The target is an alpha-isopropylmalate synthase regulatory domain-containing protein from Acetobacterium, and the sequence shown may be a single domain of it.

Target sequence: MSSRSGSGVIDALYGAIMEAIGAPIELIDYRINSLSRGKGSLGKVTAQIRCDDQLFSGKAIEQDVMRASALALINAVNKMLLK

The binder is an antibody Fv, numbered sequentially along each chain.

Starting design: VH: QVQLQESGPGLVKPSETLSLTCTVSGGSIINVLSSLGWIRQPPGKGLEWIGSIAPSGRTTYNPSLKSRVTISVDTSKNQFSLKMNSMTAADTAVYYCARLSLDLELLLGHQYEMYIEYWGQGTLVTVSS VL: QSALTQPPSVSGAPGQRVAISCTGSSANIGAGNLVHWYQQLPRTAPKLLIYGNDFRASGVPDRFSGSQSGTSASLVITGLQPEDEADYFCQSRDSSLNARVFGTGTKVTVL

Modelled complex:
Amino acid sequence: MSSRSGSGVIDALYGAIMEAIGAPIELIDYRINSLSRGKGSLGKVTAQIRCDDQLFSGKAIEQDVMRASALALINAVNKMLLK
Amino acid sequence: QVQLQESGPGLVKPSETLSLTCTVSGGSIINVLSSLGWIRQPPGKGLEWIGSIAPSGRTTYNPSLKSRVTISVDTSKNQFSLKMNSMTAADTAVYYCARLSLDLELLLGHQYEMYIEYWGQGTLVTVSS
Amino acid sequence: QSALTQPPSVSGAPGQRVAISCTGSSANIGAGNLVHWYQQLPRTAPKLLIYGNDFRASGVPDRFSGSQSGTSASLVITGLQPEDEADYFCQSRDSSLNARVFGTGTKVTVL
Repeated sequence: MSSRSGSGVIDALYGAIMEAIGAPIELIDYRINSLSRGKGSLGKVTAQIRCDDQLFSGKAIEQDVMRASALALINAVNKMLLK
Repeated sequence: QVQLQESGPGLVKPSETLSLTCTVSGGSIINVLSSLGWIRQPPGKGLEWIGSIAPSGRTTYNPSLKSRVTISVDTSKNQFSLKMNSMTAADTAVYYCARLSLDLELLLGHQYEMYIEYWGQGTLVTVSS
Repeated sequence: QSALTQPPSVSGAPGQRVAISCTGSSANIGAGNLVHWYQQLPRTAPKLLIYGNDFRASGVPDRFSGSQSGTSASLVITGLQPEDEADYFCQSRDSSLNARVFGTGTKVTVL
């Protein structure tokens, strides 16, 4: 597991997303699953957001759970922006 | 390998509207950690920020130009545009389109300020009667 | 709109060190806003050189380095090469204007 907290990562990403898109989104689900144990563990993160009553999901798998969290949220937001 | 290319007229008459288009290739025009922008440079002089547009469509303009500038996006063509009304000789410059980016490591360190990662080649716009 | 102040020119012989200052105010660099640097080779578009005060952009040699202190920033080129002859611009955000502001530009001449 990364030494950084999940809430710290989410706060930083939320701030950047708000600045970049200029509109609020609602994070409604955020899940972290460890895919291995011990050295070199992988984290799978699934994030779900809501905007205008539509749901968008993003996933990522990384050795660093903070990076997985950031990418999962970014992937969800990018799906929203393309629709 | 994102690339940007400006297109539009090189000559504009005083008081008329400049209209430029930037075509983005090698990547999507829409990305949450990016914005699209315009910068200009009068011949032999420095750089001036014109404005930017966020993925949501929210615009931010240089206060000195705000009353006559509009930036817009056409996602279906992977393009974005600059319109600038009431052109004068002082507006003669090379106009650059740009893609601004936010580095993930800076973001994780609570630094949210974007930088211009990709510049177009620039197009000279001359305002002359 | 305020500009960040840079020396108009600096020069050095090949292999020497040059430094370019970028002087701002409490409204921009002194507010904790990041400084970015762009290199503009003759008759070309600018390109990103340094971002976030001291991170090098992809492909930029480590002889280029950036720093920030107080209301000012600095770009240092060590081991000066002929291809470094260019204009260099700093850039930050001005919090009072809510706008991006560029430095006045510095021409580096390689002797």

The site is a largely hydrophobic surface formed by two helical stretches of the target, Ala12 to Ile21 and Met66 to Leu82, with a loop at Gly22 and Ala23. The starting design meets it through the heavy chain: CDR-H1 lies against Ile17, Ile74, Val77, Asn78 and Leu81, CDR-H2 touches Ile21, and CDR-H3 reaches Ala12, Leu13, Ala16, Met66 and Arg67.

All structures and outcomes here are computed predictions, and none comes from an assay. Each mutant is built on and compared with the template, meaning the best design so far.

## Mutant 1: heavy-chain 35

Changing heavy-chain serine 35 to histidine, in CDR-H1, is expected to help. Serine makes no lasting contact with the target, whereas histidine hydrogen-bonds to the backbone of target Ala20, probably because its longer side chain spans the gap. Heavy-chain Ser56 also gains hydrogen bonds to the backbone of target Ile21 and Gly22, and heavy-chain Val32 now touches Ile21. This mutant becomes the template.

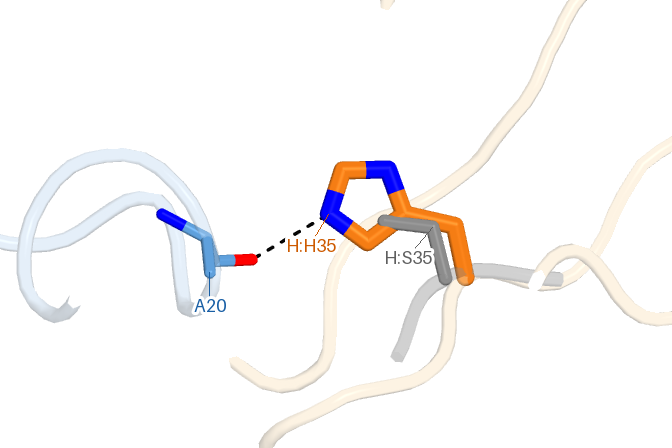
Heavy-chain serine 35 to histidine beside target Ala20, with the old side chain in gray, the new one in orange and target residues in blue. The close-ups each come from a single predicted structure, whose polar contacts are dashed; a bond that most other predictions lack is treated as absent in the text.

## Mutant 2: heavy-chain 112

Heavy-chain tyrosine 112 to threonine, in CDR-H3, is also expected to help. The tyrosine only grazes target Ala16 and Glu19, while threonine settles against both. A compact, branched side chain seems to fit this part of the helix better than a large ring. The mutation is kept.

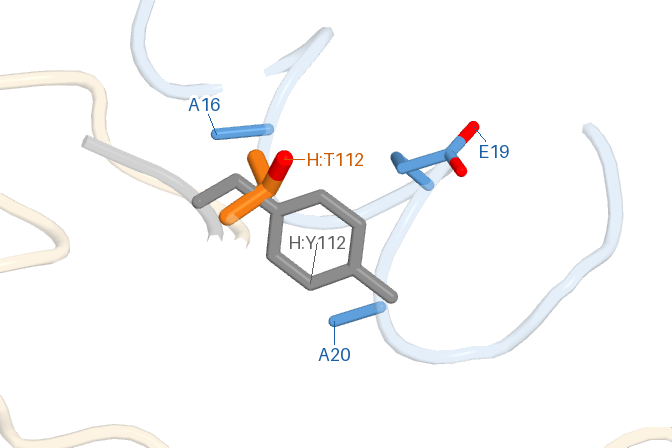
Heavy-chain tyrosine 112 to threonine, with target Ala16, Glu19 and Ala20.

## Mutant 3: heavy-chain 32

Replacing heavy-chain valine 32 with alanine, in CDR-H1, is expected to help. Valine touches target Ile21, Ile74 and Val77. Alanine retains only Val77 among these, along with the hydrogen bond from its backbone to target Asn78. Heavy-chain Arg58 also loses a salt bridge with target Glu19. These losses do not explain the gain, though a smaller side chain may relieve crowding. Ala32 is carried forward.

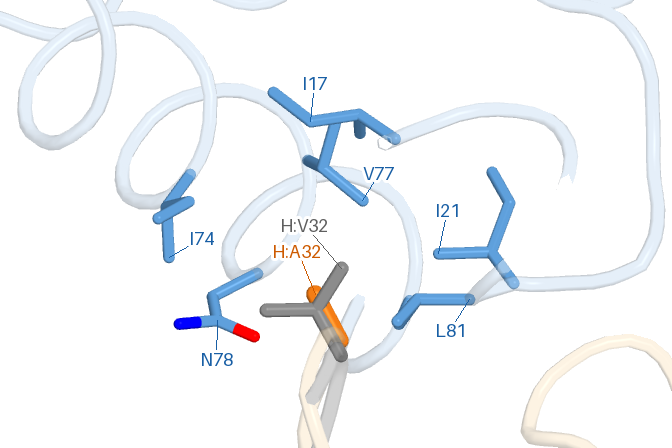
Heavy-chain valine 32 to alanine, with target Ile21, Ile74, Val77 and Asn78.

## Mutant 4: heavy-chain 32 and 107

Heavy-chain alanine 32 to glycine, together with heavy-chain leucine 107 to arginine in CDR-H3, is expected to hurt badly. In the template, Ala32 rests on target Val77, and Leu107 sits among target Leu13, Ala16, Ile17 and Ile74. The mutant cannot be placed reliably on the target. Glycine removes a methyl group and may loosen its loop, while arginine brings charge to a nonpolar patch, but this pair cannot separate the effects. The template stays.

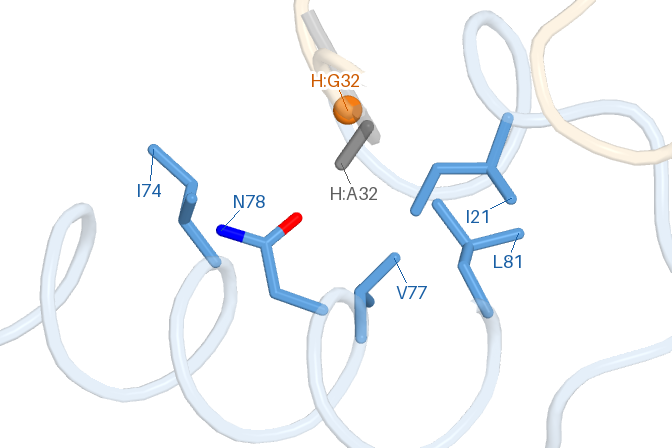
Heavy-chain alanine 32 to glycine, with target Ile74, Val77 and Asn78.

## Mutant 5: heavy-chain 104 and 107

Pairing heavy-chain leucine 104 to aspartate with heavy-chain leucine 107 to valine, both in CDR-H3, is expected to hurt severely. Leu104 normally lies against target Leu71, and Leu107 occupies the patch around target Ile17. Without them, the binding geometry is uncertain. Aspartate is a poor partner for leucine, and valine may be too short for its patch, so either could be responsible. Neither is kept.

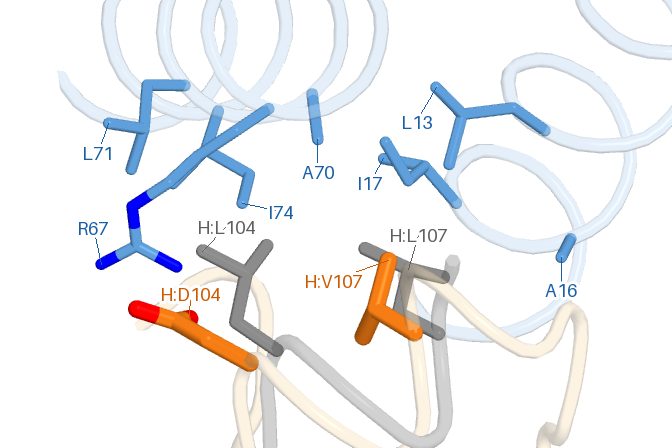
Heavy-chain leucine 104 to aspartate and leucine 107 to valine, with target Leu13, Ile17, Leu71 and Ile74.

## Mutant 6: heavy-chain 35

Heavy-chain histidine 35 to methionine is expected to hurt. The hydrogen bond to the backbone of target Ala20 disappears with nothing steady in its place, and heavy-chain Leu107 loses touch with target Leu13. Serine is short and methionine has no side-chain hydrogen-bond donor, which suggests that this position needs both reach and a donor. His35 stays.

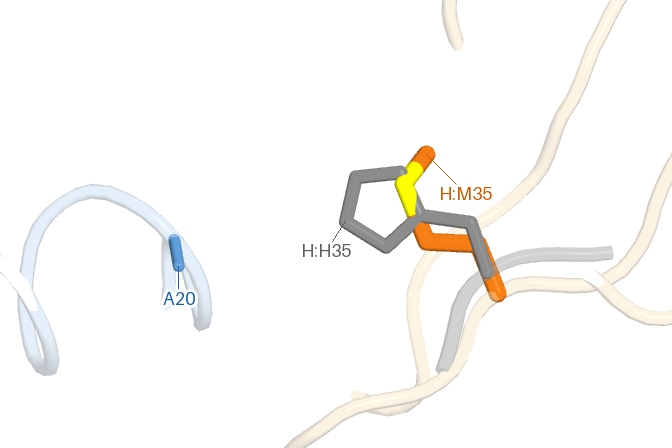
Heavy-chain histidine 35 to methionine, beside target Ala20.

## Mutant 7: heavy-chain 33

Turning heavy-chain leucine 33 into glutamate, in CDR-H1, is expected to hurt a great deal. Both residues touch target Ile74, but glutamate probably pays for shedding water beside a nonpolar partner. Elsewhere, heavy-chain Pro55, Leu107 and Thr112 lose contact with target Ile21, Ala16 and Glu19 respectively, although heavy-chain His110 gains target Leu13. The template keeps Leu33.

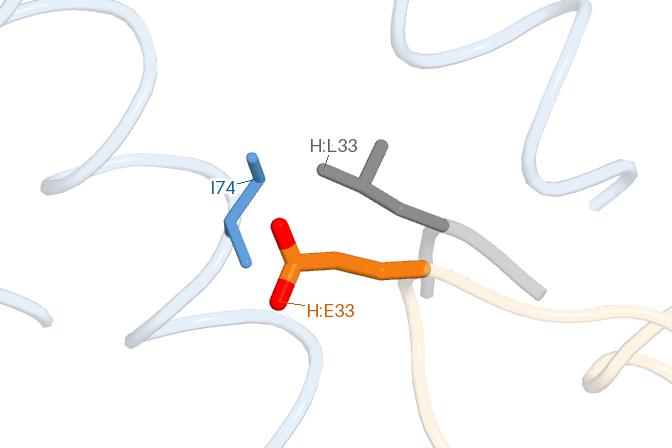
Heavy-chain leucine 33 to glutamate, beside target Ile74.

## Mutant 8: heavy-chain 110 and light-chain 55

Heavy-chain histidine 110 to leucine in CDR-H3, combined with light-chain phenylalanine 55 to lysine in CDR-L2, is expected to help. His110 touches target Ala12, and leucine extends this to target Leu13, a good nonpolar match. Light-chain position 55 has no persistent target contact in either form, and heavy-chain Ile30 loses target Leu82. The new leucine contact is a plausible contributor, but neither mutation is tested alone. Both enter the template.

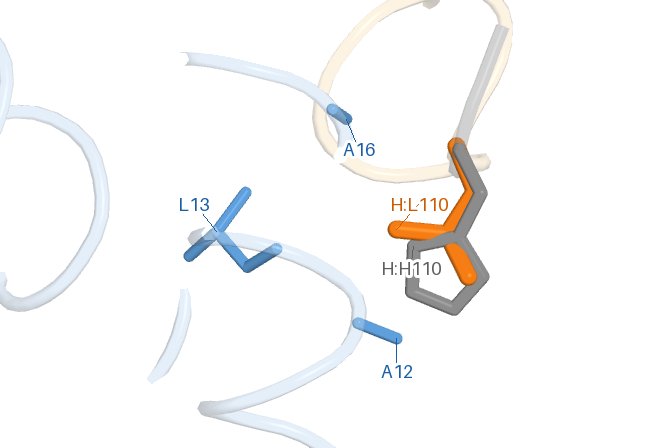
Heavy-chain histidine 110 to leucine, with target Ala12, Leu13 and Ala16.

## Mutant 9: heavy-chain 108

Heavy-chain leucine 108 to tryptophan, in CDR-H3, is expected to hurt considerably. Tryptophan touches target Met66 and Arg67 just as leucine does, but the salt bridge between heavy-chain Glu105 and Arg67 is lost. The bulky ring may disturb that pairing while finding no new partner of its own. Leu108 is retained.

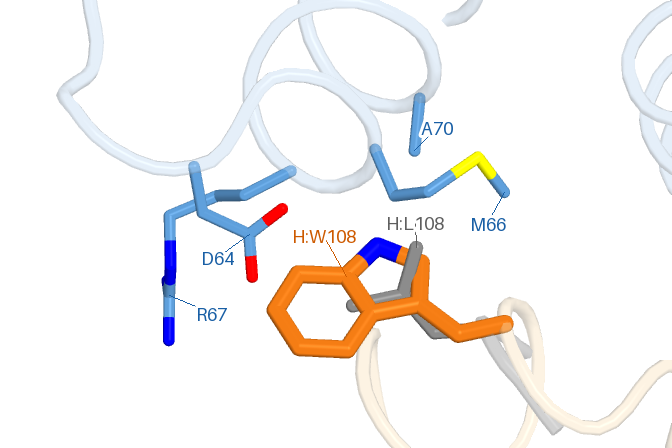
Heavy-chain leucine 108 to tryptophan, with target Asp64, Met66, Arg67 and Ala70.

## Mutant 10: heavy-chain 104 and 107

Together, heavy-chain leucine 104 to histidine and heavy-chain leucine 107 to lysine are expected to hurt badly. The leucines cover target Leu71 and target Leu13, Ala16 and Ile17 respectively, and the mutant has no trustworthy bound arrangement. Both replacements bring polar groups to hydrophobic surface, a likely cost that cannot be divided between them. The template is unchanged.

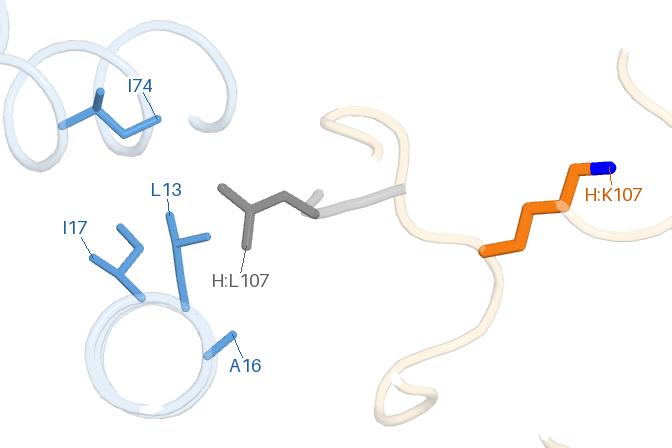
Heavy-chain leucine 107 to lysine, laid onto the template's pose, with target Leu13, Ala16, Ile17 and Ile74.

## Mutant 11: heavy-chain 58

Heavy-chain arginine 58 to leucine, in CDR-H2, is expected to make little difference. Arginine lies against target Gly22 and hydrogen-bonds to its backbone, while leucine keeps the contact without the bond. That bond seems to be worth little, perhaps because water can replace it. With no clear gain, Arg58 stays.

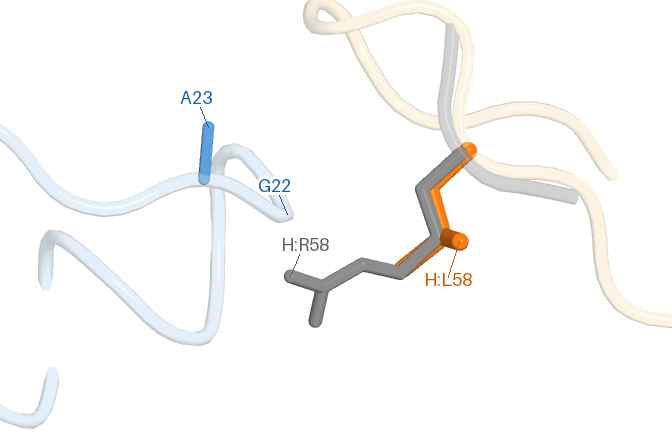
Heavy-chain arginine 58 to leucine, with target Gly22 and Ala23.

## Mutant 12: heavy-chain 107

On its own, heavy-chain leucine 107 to arginine is expected to hurt severely. Leucine nestles against target Leu13, Ala16 and Ile17, and with arginine the complex can no longer be modelled with confidence. This mutation could therefore account for mutant 4, leaving the effect of Gly32 unknown. Arginine, lysine and valine all appear in much poorer mutants, consistent with a patch that needs a nonpolar side chain of leucine's length, though only arginine is tested alone. Leu107 remains.

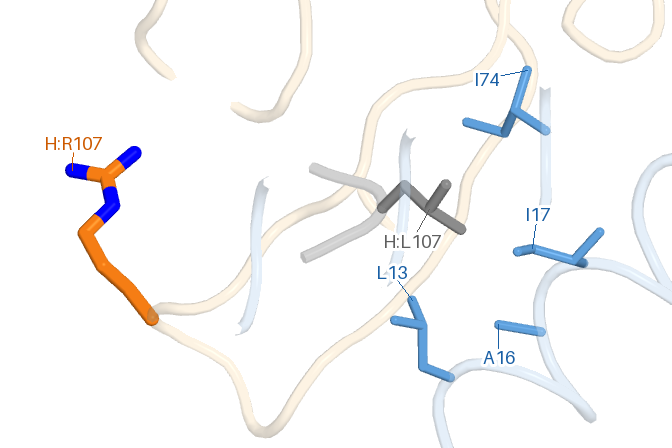
Heavy-chain leucine 107 to arginine, laid onto the template's pose, with target Leu13, Ala16, Ile17 and Ile74.

## Mutant 13: heavy-chain 114

Swapping heavy-chain methionine 114 for proline, in CDR-H3, is expected to help. Methionine touches target Ala20, whereas proline has no stable target contact, so the benefit is probably indirect. Heavy-chain Ile30, Ser56 and Leu108 gain contacts with target Leu82, Ile21 and Leu13 respectively, while heavy-chain Pro55 loses target Leu81 and Ser56 loses target Ala23. Proline restricts the backbone and may hold the loop in a favorable shape. This mutant becomes the template.

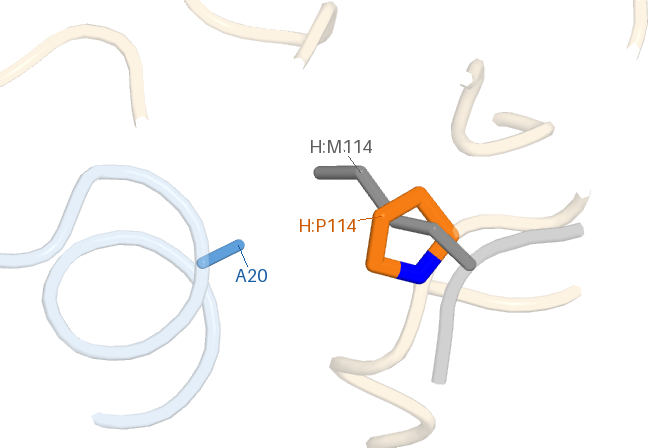
Heavy-chain methionine 114 to proline, beside target Ala20.

## Mutant 14: heavy-chain 56

Heavy-chain serine 56 to threonine, in CDR-H2, is expected to leave binding about the same. Threonine preserves the hydrogen bonds to the backbone of target Ile21 and Gly22, and trades a packing contact with Gly22 for one with Ala23. Heavy-chain Pro55 regains target Leu81. The shared hydroxyl probably explains why the two are interchangeable. The template keeps serine.

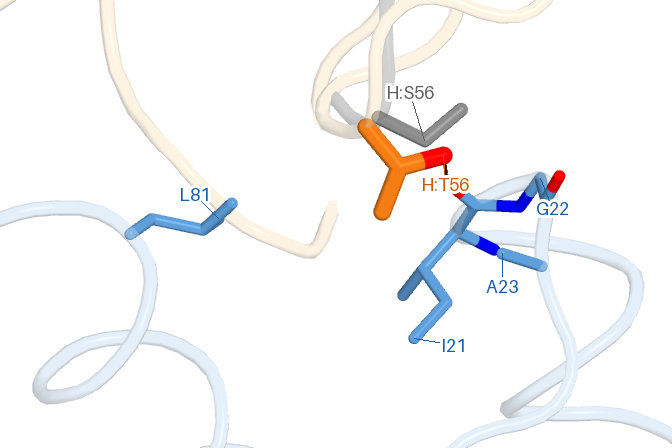
Heavy-chain serine 56 to threonine, with target Ile21, Gly22, Ala23 and Leu81.

## Mutant 15: heavy-chain 56 and 58

Combining heavy-chain serine 56 to glutamate with heavy-chain arginine 58 to lysine is expected to hurt. Glutamate keeps the backbone-to-backbone bond with target Ile21 but loses the side-chain bonds to Ile21 and Gly22, and lies instead against nonpolar Ala23, Met80 and Leu81. In this template Arg58 forms a salt bridge and a hydrogen bond with target Glu19, and lysine keeps only the contact with Gly22. Heavy-chain Ile30 and Thr112 also lose target Leu82 and Ala20, while heavy-chain Pro55 gains Leu81. Either mutation could be responsible, and neither is kept.

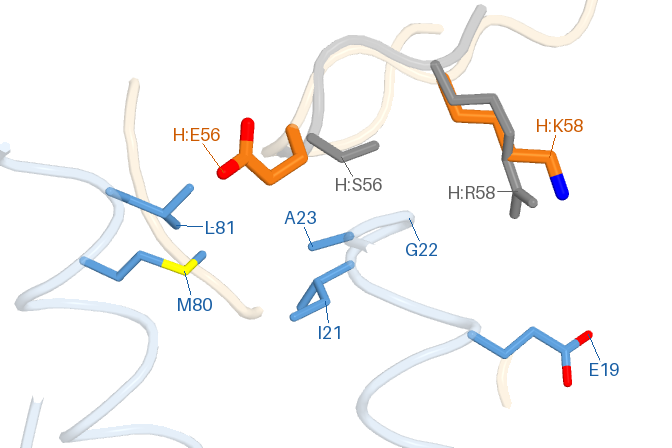
Heavy-chain serine 56 to glutamate and arginine 58 to lysine, with target Glu19, Ile21, Gly22, Ala23, Met80 and Leu81.

## The resulting design

The best design is mutant 13, which carries heavy-chain Ala32, His35, Leu110, Thr112 and Pro114, plus light-chain Lys55. It is predicted to bind far better than the starting design, and its interface is modelled with confidence.

Final design: VH: QVQLQESGPGLVKPSETLSLTCTVSGGSIINALSHLGWIRQPPGKGLEWIGSIAPSGRTTYNPSLKSRVTISVDTSKNQFSLKMNSMTAADTAVYYCARLSLDLELLLGLQTEPYIEYWGQGTLVTVSS VL: QSALTQPPSVSGAPGQRVAISCTGSSANIGAGNLVHWYQQLPRTAPKLLIYGNDKRASGVPDRFSGSQSGTSASLVITGLQPEDEADYFCQSRDSSLNARVFGTGTKVTVL

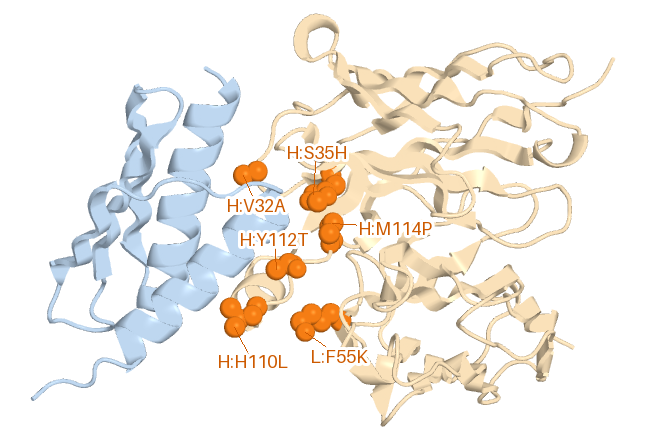
The whole final complex, with the target in pale blue, the binder in pale orange and side chains that differ from the start as orange spheres.

## What the target wants

The predictions favor aliphatic heavy-chain side chains across the target's helices. In CDR-H3, Leu107 covers target Ala16 and Ile17, Leu108 meets Leu13, Met66 and Arg67, Leu104 meets Leu71, and Leu110 meets Ala12 and Leu13. In CDR-H1, Leu33 covers target Ile74, and Ile30 meets Leu81 and Leu82. Compact residues are preferred at heavy-chain 32, beside target Val77 and Asn78, and at 112, beside target Ala16, Glu19 and Ala20. Proline at heavy-chain 114 appears to help through loop shape.

Polar groups are favored where they have a specific partner: heavy-chain His35 for the backbone of target Ala20, serine or threonine at heavy-chain 56 for the backbone of Ile21 and Gly22, and probably heavy-chain Glu105 for Arg67. Heavy-chain 58 seems more tolerant, accepting arginine or leucine.

The predictions argue against charge at heavy-chain 33 or 107, a bulky ring at 108, and loss of the hydrogen-bond donor at 35. Polar residues at heavy-chain 104 and glutamate at 56 also look risky, although they are seen only alongside other mutations.